Nanobody edits against ribosomal protein uL29

The target was large ribosomal subunit protein uL29 from Pseudomonadota.

Target sequence: MKASELRGKDAAGLNQELSELLKAQFSLRMQKATQQLQNTSQLKKVRKDIARVQTVLTQKANAK

Starting nanobody, numbered sequentially along the chain: QVQLQESGGGLVQPGGSLRLSCAASGSISSAHSMGWYRQTPGNQRELVATIIVRITTDYADSLKGRFTISRENAENTVYLQMNSLKPEDTAIYYCKYEDFGSSGGSDAYWGQGTQVTVSS

The structures and effects described here are computed predictions, plausible but untested by experiment.

Variant 1. Arginine in place of the binder's Ile52, together with serine in place of Phe100, was predicted to be severely damaging. Ile52 in CDR2 had packed against the target's Gln42 and Val46, and Phe100 in CDR3 against Ala24, Ser27 and Leu28. With both hydrophobic side chains gone, no reliable complex emerged, though neither edit could be blamed individually. The starting design remained the running best.

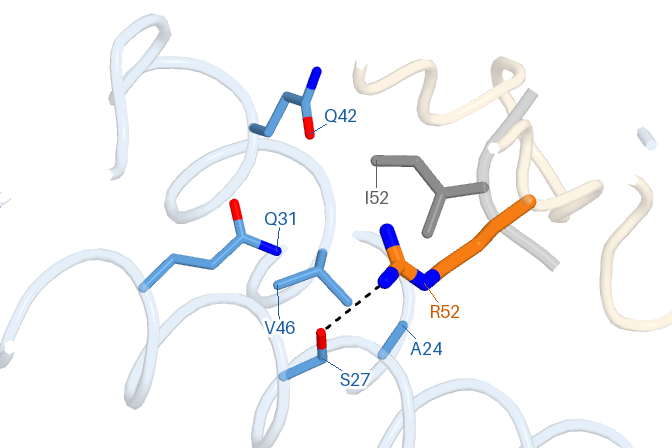
Arginine in place of Ile52 near target Gln42 and Val46, with the old side chain gray, the new one orange and target residues blue. The close-ups each come from a single predicted structure, whose polar contacts are dashed; the text counts only contacts that most of the models share.

Variant 2. Serine in place of Val53 and leucine in place of Phe100 were together predicted to strengthen binding. Val53 had rested on the target's Glu20 and Leu21; serine kept the Leu21 contact and hydrogen-bonded to Glu17. Leucine still covered Ala24 and Leu28, and its backbone bonded to Gln31. The binder's Ser33, Arg54 and Ile55 also gained contacts, while Ala31, Ile52 and Asp58 lost some packing. Added hydrogen bonding may explain the gain, but the edits' shares were unknown. Both entered the running best.

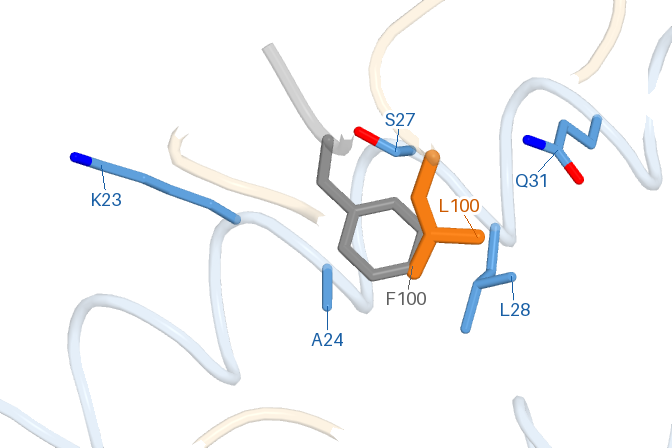
Leucine in place of Phe100, with target Ala24, Ser27, Leu28 and Gln31.

Variant 3. Glycine in place of Ser53 was predicted to weaken binding. Serine's hydrogen bond to the target's Glu17 and its packing on Leu21 disappeared, leaving only glancing contact with Glu17 and Glu20. Although the binder's Ile52 regained Val46, this spot apparently benefited from having a side chain to fill it. Serine stayed.

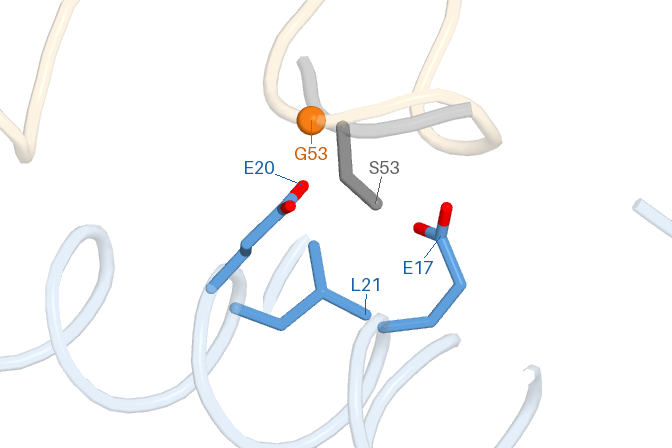
Glycine in place of Ser53, with target Glu17, Glu20 and Leu21.

Variant 4. With aspartate in place of Ile55, binding was predicted to weaken sharply, and the edit was dropped. This CDR2 isoleucine had nestled among the target's Met1, Leu6, Glu17, Leu21 and Asp49. The variant had no dependable pose, probably because aspartate removed hydrophobic packing and brought a negative charge toward two acidic residues.

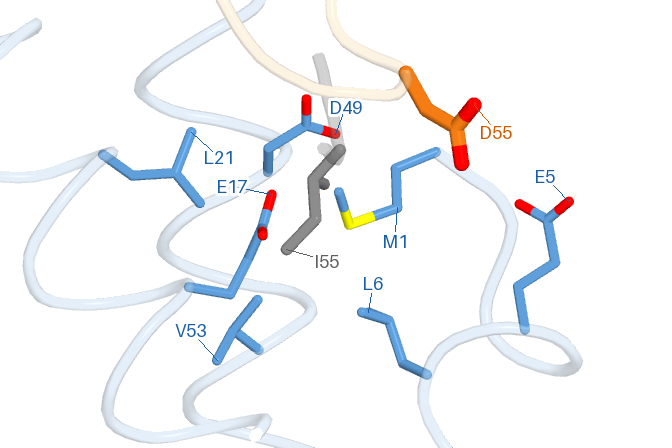
Aspartate in place of Ile55, with target Met1, Leu6, Glu17, Leu21 and Asp49.

Variant 5. Glutamate in place of Ile52 was predicted to be highly damaging. In the running best, isoleucine packed only against the target's Gln42, yet its replacement left no convincing bound arrangement. Burying a charge here was probably costly, which would also fit the arginine in variant 1. Isoleucine was retained.

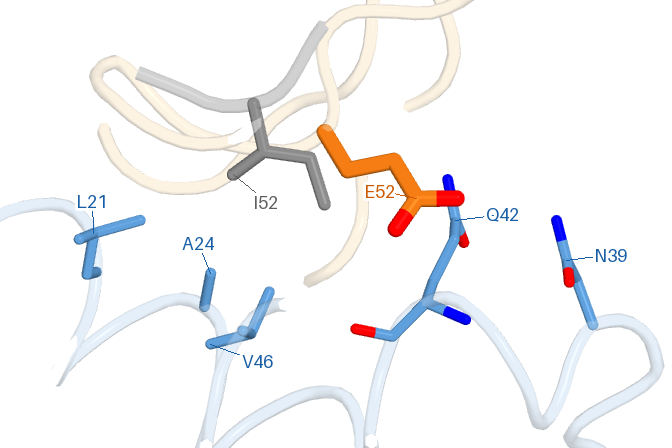
Glutamate in place of Ile52, laid onto the earlier design's pose, with target Leu21, Ala24, Gln42 and Val46.

Variant 6. Histidine in place of Ser30, combined with arginine in place of Ser103, was predicted to be tolerated, with no clear change. Ser30 in CDR1 had only brushed the target's Glu20 and Lys23, and Ser103 in CDR3 its Met30 and Gln36. The replacements merely grazed Lys23 and Gln36, respectively, so little seemed to be at stake. Neither was kept.

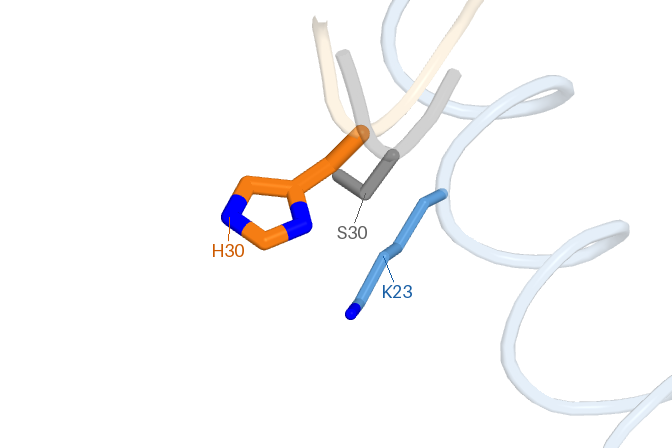
Histidine in place of Ser30, with target Lys23.

Variant 7. Aspartate in place of Ala31 was predicted to be advantageous. Alanine in CDR1 had simply packed on the target's Lys23. Aspartate preserved that contact and added hydrogen bonds to Ser27 and the backbone of Ala24. Its short polar side chain seemed well matched to this stretch of helix, where the nearby lysine may also have favored a negative charge. This variant became the running best.

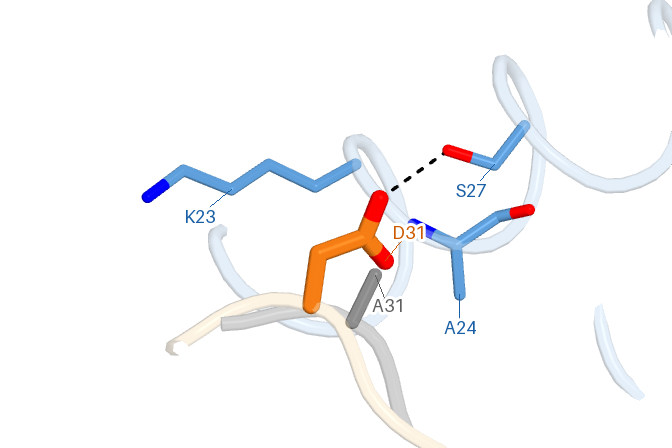
Aspartate in place of Ala31, with target Lys23, Ala24 and Ser27.

Variant 8. Arginine in place of His32 was predicted to strengthen binding. Histidine had made no consistent contact from CDR1, whereas arginine formed a salt bridge with the target's Glu20, as did the binder's framework Arg71. The target's Glu17 lost its hydrogen bond with Ser53 and its salt bridge with Arg54, but the charge pairing around Glu20 apparently outweighed this. Arg32 joined the running best.

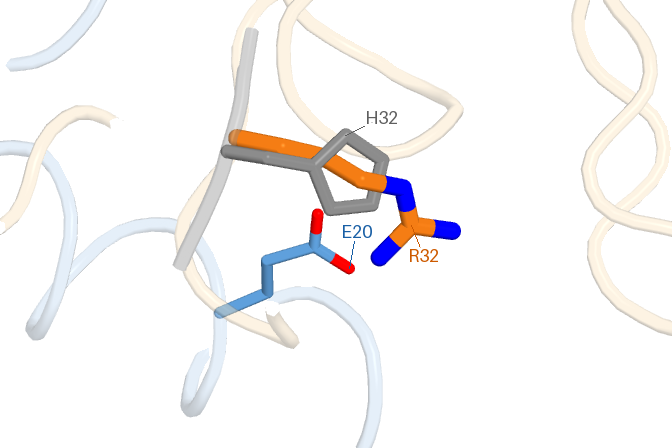
Arginine in place of His32, with target Glu20.

Variant 9. Glutamine in place of Ser30 and asparagine in place of Ser103 were jointly predicted to be damaging. Ser30 by now hydrogen-bonded to the target's Lys23; glutamine did likewise and added packing, while Asn103 lost serine's faint contact with Gln36. The binder's Leu100 gained packing on Leu28, but Asp31 lost its bond to Ala24, Ser53 its packing on Glu20, and Asp58 its bond to Ser41. These scattered losses may have outweighed the gains. Both serines stayed.

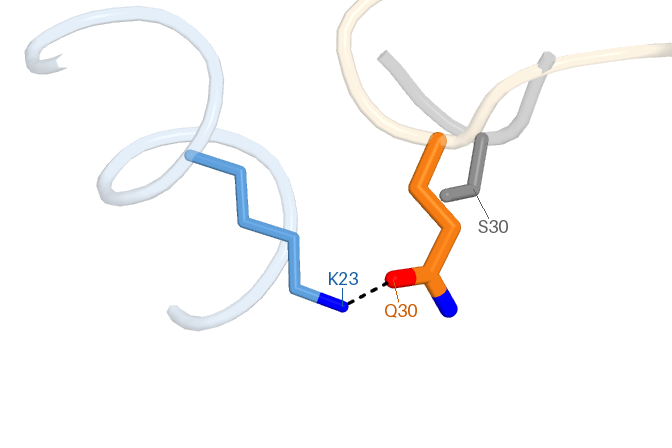
Glutamine in place of Ser30, with target Lys23.

Variant 10. Glycine in place of Asp31 was predicted to weaken binding greatly. The hydrogen bonds to the target's Ala24 and Ser27 vanished, and glycine scarcely reached the helix. The binder's Leu100 also lost its backbone bond to Gln31. New contacts from Thr50, Ile52 and Asp58 did not compensate, suggesting that aspartate helped hold the loops in position. It was retained.

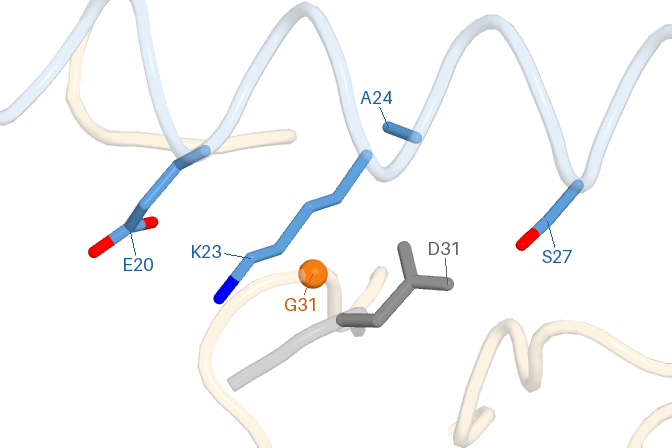
Glycine in place of Asp31, with target Glu20, Lys23, Ala24 and Ser27.

Variant 11. Lysine in place of Arg32, along with tyrosine in place of Ser53, was predicted to be severely damaging. Arginine had paired with the target's Glu20, and serine had fitted against Glu20 and Leu21. No credible pose remained. Tyrosine may have been too bulky, or lysine may have lacked arginine's hydrogen-bonding geometry despite sharing its charge; the pair could not distinguish these explanations. Neither edit was carried forward.

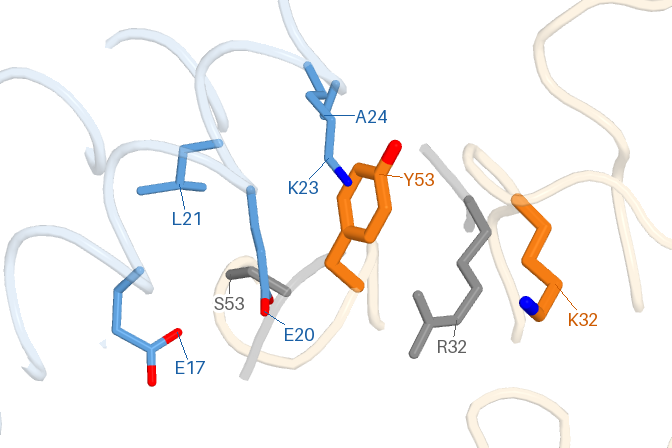
Tyrosine in place of Ser53 and lysine in place of Arg32, with target Glu17, Glu20 and Leu21.

Variant 12. On its own, glutamine in place of Ser30 was predicted to weaken binding. It again kept serine's hydrogen bond to the target's Lys23 and added packing. The binder's Asp31, Ser53 and Asp58 lost the same contacts as in variant 9, despite gains at Leu100, Gly105 and Ser106. Glutamine was thus sufficient for the setback, perhaps by shifting how the nanobody sat. The running best was unchanged.

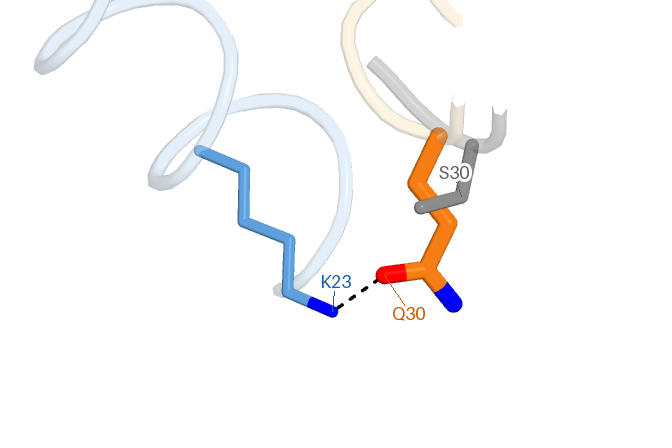
Glutamine in place of Ser30 as a single edit, with target Lys23.

Variant 13. Serine in place of Ile55 was predicted to be very damaging and was discarded. Without isoleucine's packing among the target's Met1, Leu6 and Leu21, no trustworthy complex formed in the model. Since serine is uncharged, repulsion alone could not explain both this result and that of aspartate; loss of hydrophobic bulk was the likelier common cause.

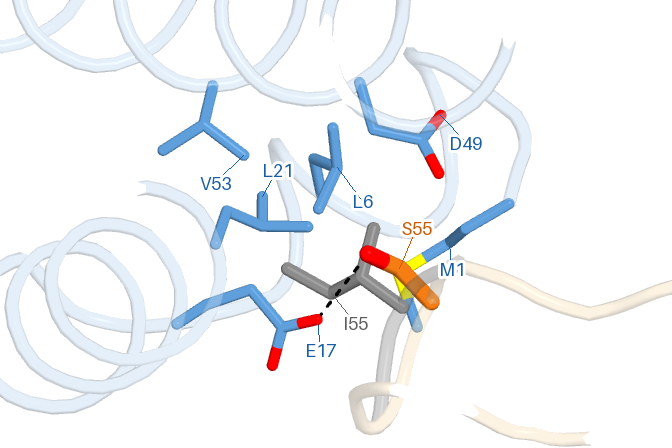
Serine in place of Ile55, with target Met1, Leu6, Leu21 and Val53.

Variant 14. For lysine in place of Ser53, the prediction was much weaker binding. Serine had lain against the target's Glu20 and Leu21, and lysine gave no reliable pose despite the acidic residues nearby. The space probably could not take a long side chain, consistent with the tyrosine in variant 11. Serine stayed.

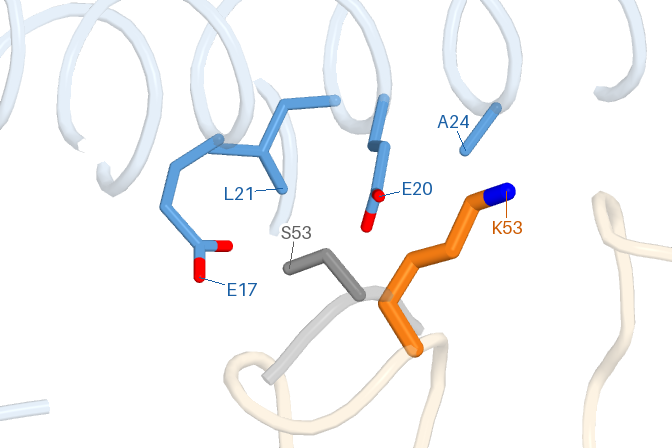
Lysine in place of Ser53, with target Glu17, Glu20, Leu21 and Ala24.

Variant 15. Leucine in place of Gly101 was predicted to be tolerated, without clear benefit. Glycine in CDR3 had skimmed the target's Ser27, and leucine only skimmed Phe26 and Ser27. The added hydrophobic surface apparently found nothing to pack firmly against, and the edit was not adopted.

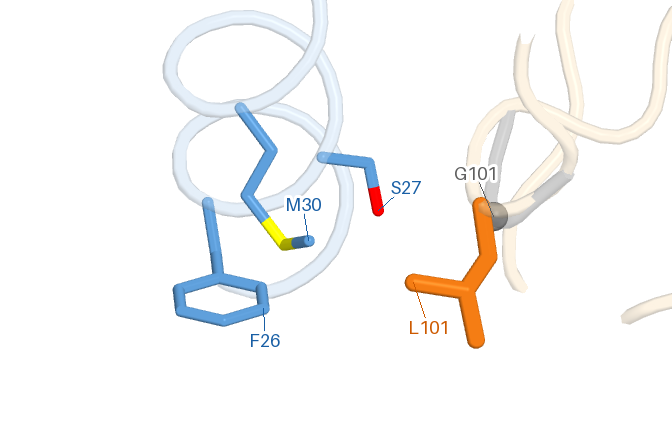
Leucine in place of Gly101, with target Phe26, Ser27 and Met30.

Variant 16. Valine in place of Ser103 was predicted to leave binding about the same. Serine had made only fleeting contact with the target's Gln36, and valine made no lasting contact at all, suggesting that this position lay outside the working interface. The running best kept serine.

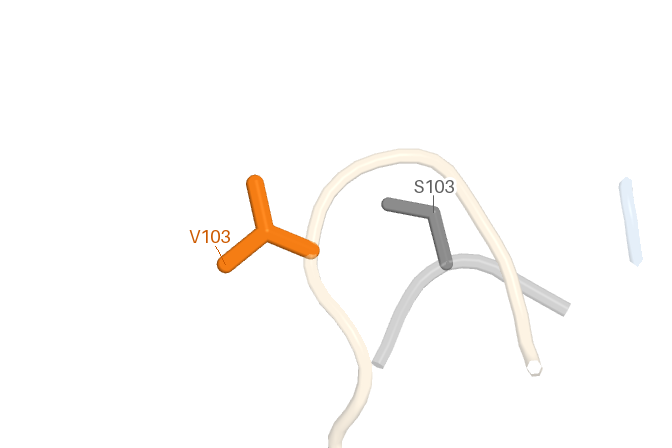
Valine in place of Ser103, with the old binder laid onto the new pose and no target residue close enough to draw.

The best design overall was variant 8, carrying Asp31, Arg32, Ser53 and Leu100. It had a confidently modelled interface and was predicted to bind far better than the starting nanobody.

Final sequence: QVQLQESGGGLVQPGGSLRLSCAASGSISSDRSMGWYRQTPGNQRELVATIISRITTDYADSLKGRFTISRENAENTVYLQMNSLKPEDTAIYYCKYEDLGSSGGSDAYWGQGTQVTVSS

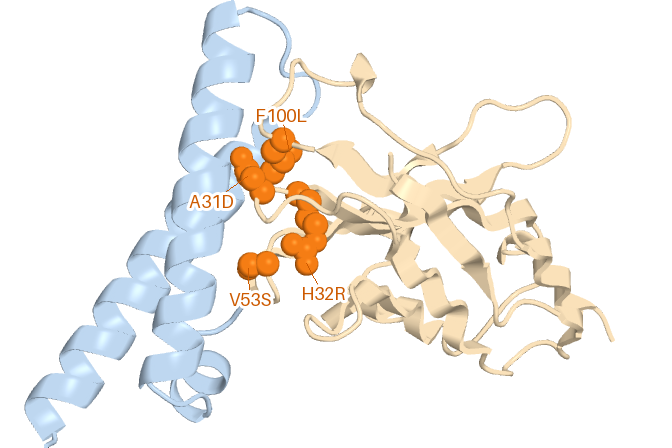
The final complex, with the target pale blue, the binder pale orange and side chains that differ from the start as orange spheres.

Against this largely helical site, the predictions favored hydrophobic anchors supported by well-placed polar groups. The binder needed hydrophobic bulk at Ile55, against the target's Met1, Leu6 and Leu21, and an uncharged side chain such as Ile52 against Gln42. Position 53 suited a small side chain, with serine preferred to glycine. Leu100 covered the target's Ala24 and bonded through its backbone to Gln31, although its benefit was never isolated.

In CDR1, the predictions favored aspartate at 31 for hydrogen bonds to the target's Ala24 and Ser27, arginine at 32 to pair with Glu20 alongside framework Arg71, and serine over glutamine at 30 beside Lys23. The binder's Thr56 and Asp58, never edited, held the target's Asp49 and Lys45 through a hydrogen bond and a salt bridge, respectively. The predictions argued against charge at 52, small polar residues at 55, long or bulky ones at 53, and glycine at 31 or 53. The edits tried at 101 and 103 offered no predicted gain.